# Side-chain chemistry of a minibinder against a four helix bundle protein

The target, a four helix bundle protein from Verrucomicrobiota, presents a long, mostly helical site in which aliphatic and aromatic side chains lie among hydroxyl groups and charges. A binder must cover the nonpolar surface without burying polar groups that have no partner. The starting point was a minibinder of 93 residues with three helices. All structures and outcomes here were computed, and remain plausible but untested predictions.

Target sequence: MSARASAVKLTKSTKVILQSWDQVKTCWRDSRQREFEKDFIETLPDDISAAIRVIEEIDKIITRARRDCEN

Starting binder sequence: MSKSKKSSKKKSKKTAKEELKATFGEIRDAKDSIISELAALINDDDDPSPKQKKILKAIKKSKDEEIKSKLKSKAKKAIKIVRRIAKKFAKLL

The predicted pose of the binder on its target:
């Protein structure tokens, strides 16, 4: 299984989490819920994007190295 | 009996919590898979698969030392980010 395929799965699972969080937070009225959302949930898309971008860069490096090797 | 696990929407708090828990398991599995693949790129102690051996061989044949250093740096960065993501989901519950 390639790291890129796992990154896609990670992205899908993150979308599910964010959708579920929208439901949970309408019933959750704790001040800790807001702090958790601000510190963790709001940074999650940025972290996912950063991971995917780095994994894509790795994939490009490997592809280039394999192509050079074939010639 | 009721094996119809439909994608019917989460309209209750308990259903959303169960979905979060199941999705956390998927995130943990994805994290482990990503780290395993990336660790093989930067660690000689792992038992690389035939595909990983081909990748490592191609990297060795590349005479660009910058590529090797860049690959190690990016693999470490990706591992760190993926671990941070999984840790955040663990704290969610």
């Amino acid at each position: 299984m390639s790291a890129r395929a796992s990154a896609v799965k990670l992205t899908k699972s993150t979308k599910v989490i964010l959708q579920s969080w929208d439901q949970v937070k309408t019933c959750w009225r704790d001040s800790r819920q807001r702090e958790f959302e601000k510190d963790f949930i709001e940074t999650l898309p940025d972290d996912i994007s950063a991971a995917i971008r780095v994994i894509e860069e790795i994939d490009k490096i490997i592809t280039r190295a394999r192509r050079d090797c074939e010639n | 009996m009721s094996k119809s696990k439909k994608s019917s929407k989460k309209k209750s708090k308990k259903t959303a919590k169960e979905e979060l828990k199941a999705t956390f398991g998927e995130i943990r599995d994805a994290k482990d898979s990503i780290i395993s693949e990336l660790a093989a790129l930067i660690n000689d102690d792992d038992d690389p698969s035939p595909k990983q051996k081909k990748i490592l061989k191609a990297i060795k044949k590349s005479k660009d030392e910058e590529i090797k250093s860049k690959l190690k740096s990016k693999a470490k960065k990706a591992i760190k980010i993926v671990r941070r993501i999984a840790k955040k989901f663990a704290k969610l519950l």

## 1. A30E

The binder's A30, in helix 1, only grazed target S6 and L10. Glutamate here was predicted to impair binding. It lay against target K9 without forming a salt bridge, so a large, charged side chain probably gained little in a space suited to a small one.

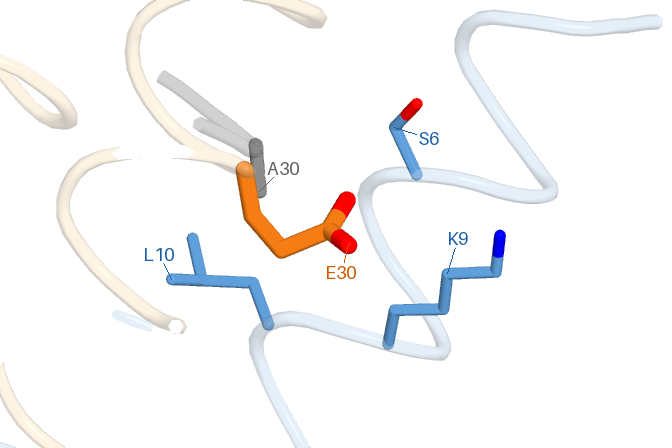
A30E beside target S6, K9 and L10, with the old side chain gray, the new one orange and target residues blue. In every panel, a dashed line is a polar contact in that particular model; some don't hold up in repeat predictions, and the text doesn't count them.

## 2. E37D

Binder E37, in helix 1, touched target S2 and A3 and hydrogen-bonded to the A3 backbone. Shortening it to aspartate left predicted binding about the same. The same contacts remained, suggesting that either acid could reach. The change was not kept.

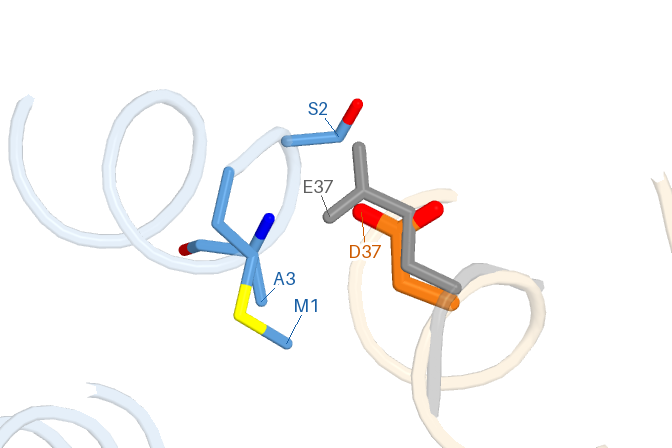
E37D near target M1, S2 and A3.

## 3. L38M

In helix 1, binder L38 rested against target I58. Methionine made no clear difference to the prediction and was not adopted. It also met I58, apparently an even exchange of nonpolar side chains.

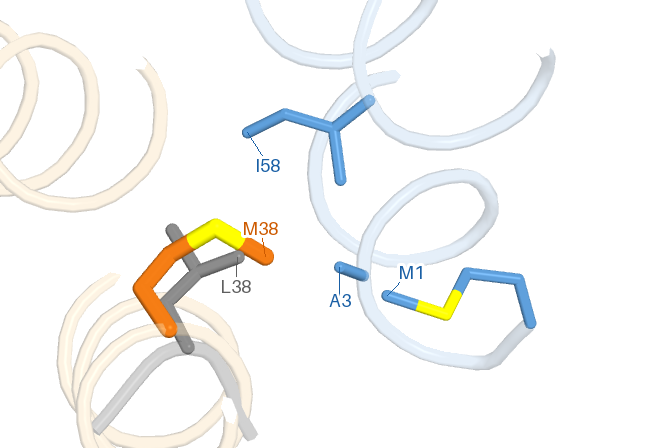
L38M with target M1, A3 and I58.

## 4. K10G

Binder K10 lay in a loop and had no lasting contact with the target. With glycine, the predicted effect was neutral. The position stayed out of the interface, and lysine was retained.

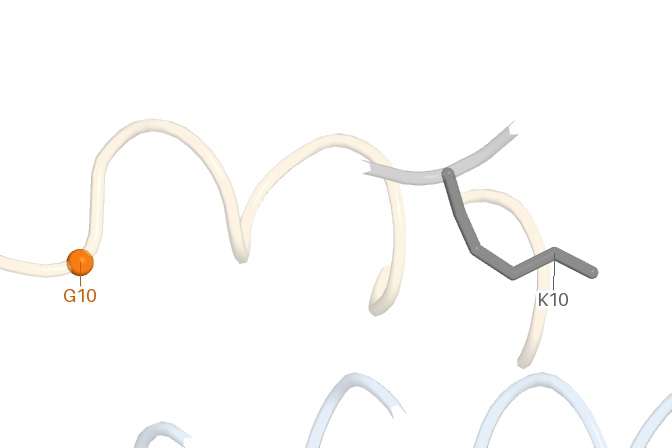
K10G, with the old binder laid onto the new pose and no target residue close enough to draw.

## 5. L20I

The binder's L20, in helix 1, contacted target I17 and S20. The isoleucine variant came out roughly level in the prediction. An isomer of leucine, it covered the same residues, and the starting binder remained the best design so far.

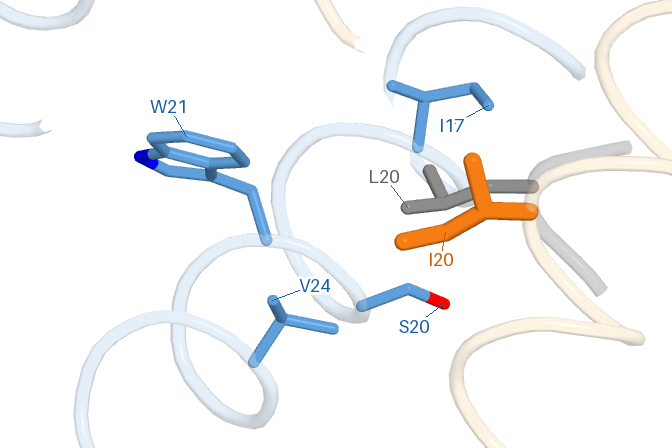
L20I beside target I17, S20, W21 and V24.

## 6. F89N

Binder F89, in helix 3, lay against the nonpolar target residues I17 and L44. With asparagine, the modelled interface deteriorated. The new side chain touched target F40 instead, and a small polar amide was probably a poor substitute for a ring on this hydrophobic surface.

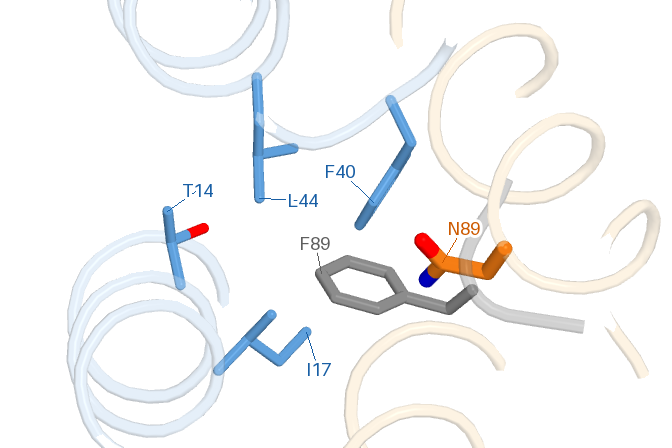
F89N among target T14, I17, F40 and L44.

## 7. T23D

Binder T23, in helix 1, touched target S13, V16 and I17. Aspartate was predicted to improve binding greatly, and this variant became the best design so far. D23 stayed against V16 and I17 and formed a hydrogen bond with target S20, whose hydroxyl is a natural partner for a carboxylate.

Neighbouring contacts shifted too. Binder K13 and K17 reached target W28, and K13 formed a salt bridge with target D30. Binder L20 left target I17 and S20, and binder E26 lost its hydrogen bond to target S13. The gain may therefore have reflected a reseating of helix 1 as well as the new bond.

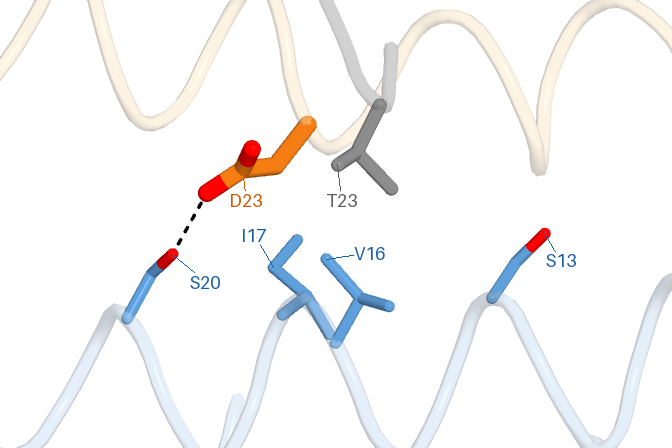
T23D with target S13, V16, I17 and S20.

## 8. L20E

In the T23D design, binder L20 sat among target W21, V24, W28 and F36. The glutamate variant came out far behind in the prediction. No reliable bound arrangement emerged, so its contacts could not be read, but placing a charge in this largely aromatic pocket was probably costly.

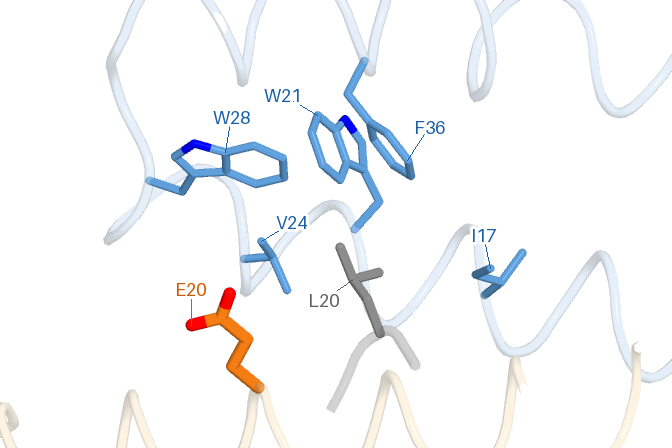
L20E laid onto the earlier design's pose, with target I17, W21, V24, W28 and F36.

## 9. D64K

Binder D64 occupied a loop and made no persistent target contact. Reversing its charge had a negative predicted effect. Lysine also stayed clear of the target, while contacts elsewhere disappeared, including that of binder A58 with target A65. The local contacts did not explain the result.

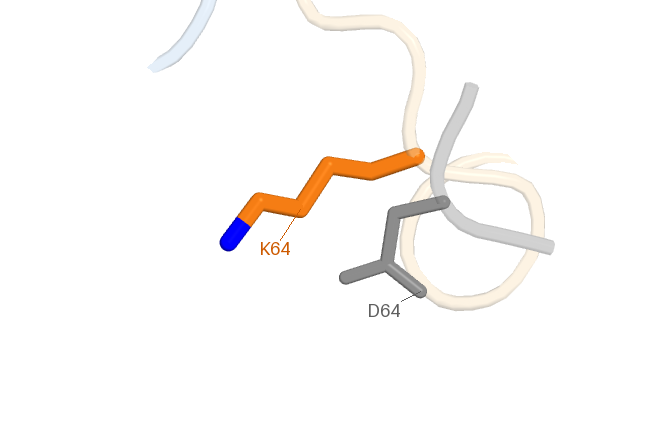
D64K, with no target residue close enough to draw.

## 10. E19Y

Binder E19, in helix 1, had no stable target contact in the best design so far. The tyrosine variant was predicted to bind worse. Its ring merely brushed target S20 and Q23, while binder K13 lost its hold on target W28 and D30. The added bulk may have unsettled the helix while covering little surface.

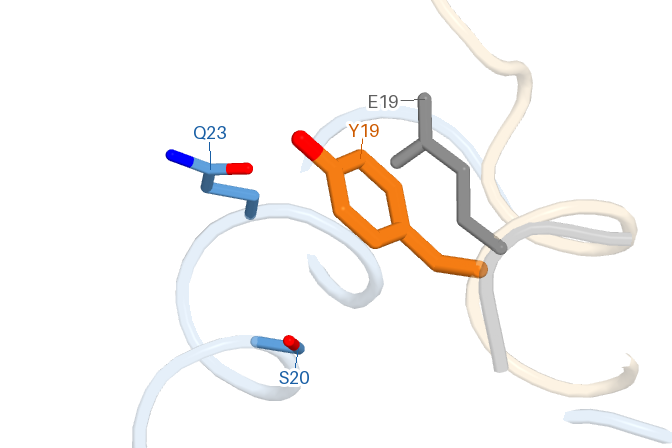
E19Y near target S20 and Q23.

## 11. I27T

The binder's I27, in helix 1, contacted target S13 and L44. Threonine was predicted to impair binding severely. It touched target I17 instead, and the salt bridge from binder K13 to target D30 disappeared. Smaller and more polar, threonine probably could not supply the hydrophobic contact needed to reach L44.

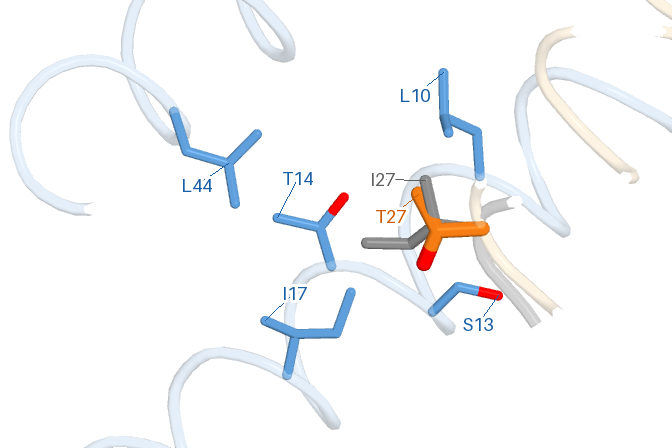
I27T among target L10, S13, T14, I17 and L44.

## 12. F89Q

Binder F89 by now rested against target F36 and F40. With glutamine, the modelled interface deteriorated sharply. Q89 kept only F40, and binder L20 and I27 lost contact with target W28 and L44, respectively. As with asparagine, an amide seemed unable to replace a large nonpolar ring.

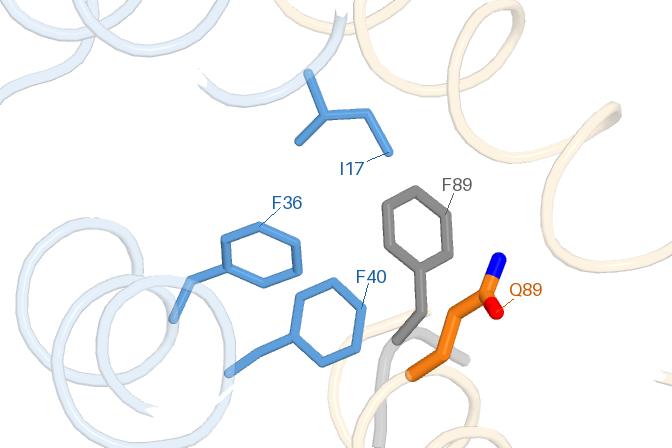
F89Q beside target I17, F36 and F40.

## 13. L20F

This change placed phenylalanine where binder L20 met target W21, V24, W28 and F36. The predicted effect was strongly negative. The ring added contacts with target I17, S20 and I41 but lost W28, and binder I27 parted from target L44. Since isoleucine had been tolerated, albeit in the earlier pose, the position appeared to need a medium-sized aliphatic side chain.

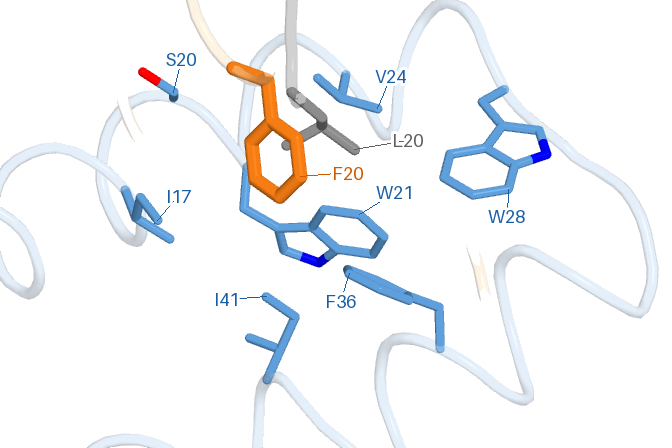
L20F among target I17, S20, W21, V24, W28, F36 and I41.

## 14. K88H

Binder K88, in helix 3, hydrogen-bonded to target T43 and formed a salt bridge with target D47. The histidine variant was predicted to bind much worse. H88 leaned on target F40 and made neither polar interaction, probably because histidine is shorter and mostly uncharged at neutral pH.

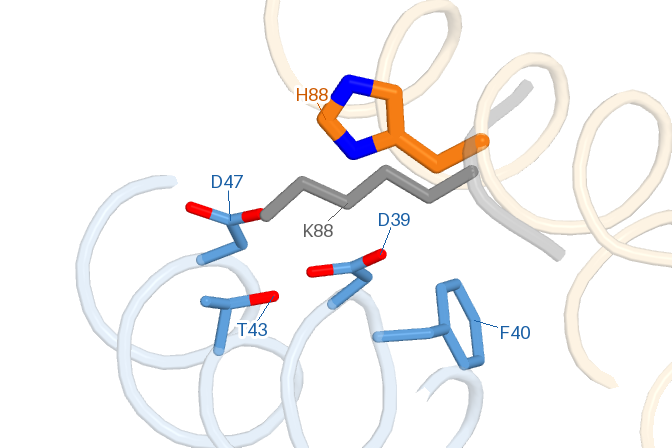
K88H with target D39, F40, T43 and D47.

## 15. L92Y

At the end of helix 3, binder L92 touched target E35, F36, D39 and F40. Tyrosine came out ahead in the prediction, making T23D+L92Y the best design so far. Y92 exchanged the F40 contact for one with target R32 and hydrogen-bonded to D39, while the backbone of binder K91 bonded to R32. A ring bearing a hydroxyl probably suited this border between aromatic and charged residues, despite some losses elsewhere.

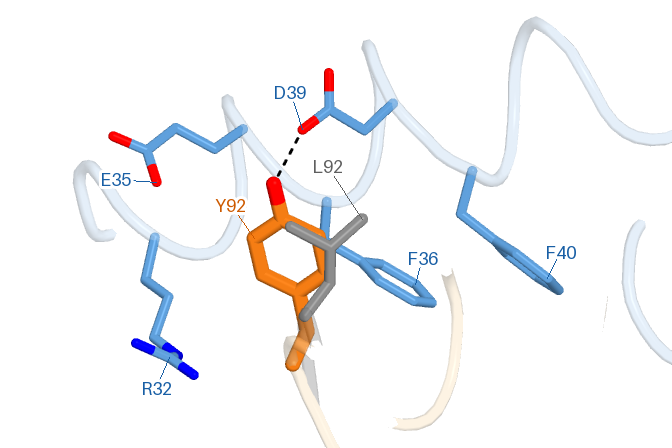
L92Y beside target R32, E35, F36, D39 and F40.

## 16. K3L

Binder K3, in the loop before helix 1, had no regular contact with the target. Leucine left predicted binding essentially unchanged. It found no target surface to cover either, and was not carried forward.

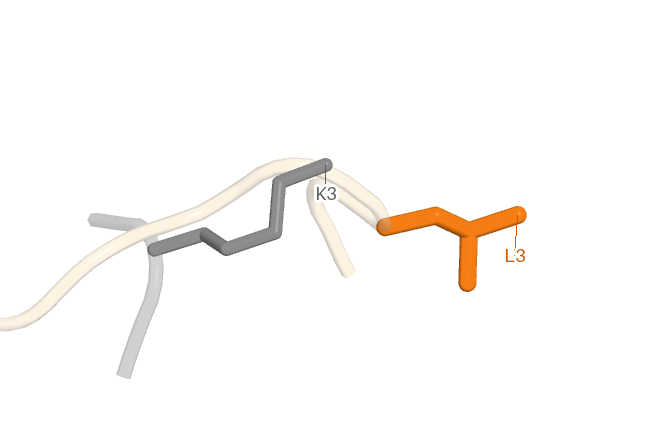
K3L, with the old binder laid onto the new pose and no target residue close enough to draw.

## 17. I27H

In the T23D+L92Y design, binder I27 lay against target S13, I17 and L44. Histidine was predicted to impair binding. It touched target L10, S13, T14 and I17 and hydrogen-bonded to T14, but lost L44. As with threonine, the contacts of binder K13 with target D30 and binder L20 with target W28 also vanished, suggesting that a polar residue here seated helix 1 less well.

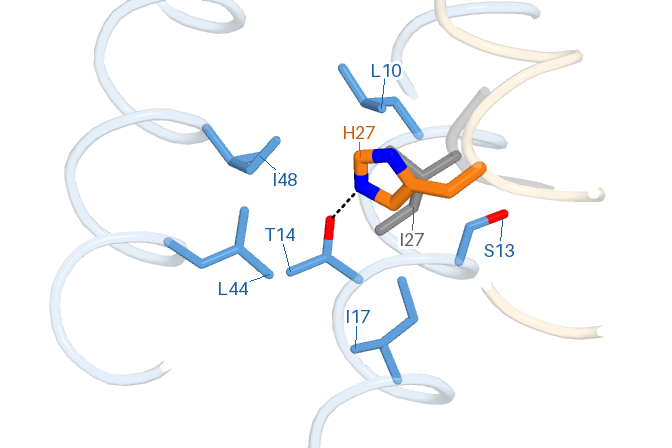
I27H among target L10, S13, T14, I17, L44 and I48.

## The final design and what the target favors

The best design overall was T23D+L92Y. It was predicted to bind far better than the start, and its interface was modelled with confidence.

Final binder sequence: MSKSKKSSKKKSKKTAKEELKADFGEIRDAKDSIISELAALINDDDDPSPKQKKILKAIKKSKDEEIKSKLKSKAKKAIKIVRRIAKKFAKYL

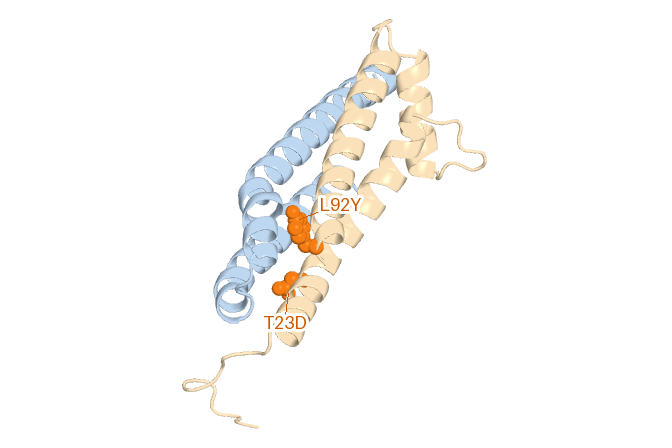
The final complex, with the target pale blue, the binder pale orange and the changed side chains, D23 and Y92, as orange spheres.

The predictions favored a nonpolar core with well-matched polar groups at its borders. In the core, they favored a medium aliphatic residue at binder position 20 against target W21, V24, W28 and F36, isoleucine at 27 against target I17 and L44, and phenylalanine at 89 against target F36 and F40. Alanine was preferred to glutamate at 30. Binder I34, L38, L71 and I81 extended the nonpolar contact, although only L38 was varied.

At the borders, the predictions favored binder aspartate at 23 for target S20, lysine at 88 for target T43 and D47, and tyrosine at 92 for target F36 and D39. They argued against polar replacements at 27 and 89, a charge or an aromatic ring at 20, histidine at 88, tyrosine at 19 and charge reversal at 64. Extra contacts, or even a new hydrogen bond, did not improve predicted binding when they came at the expense of the core.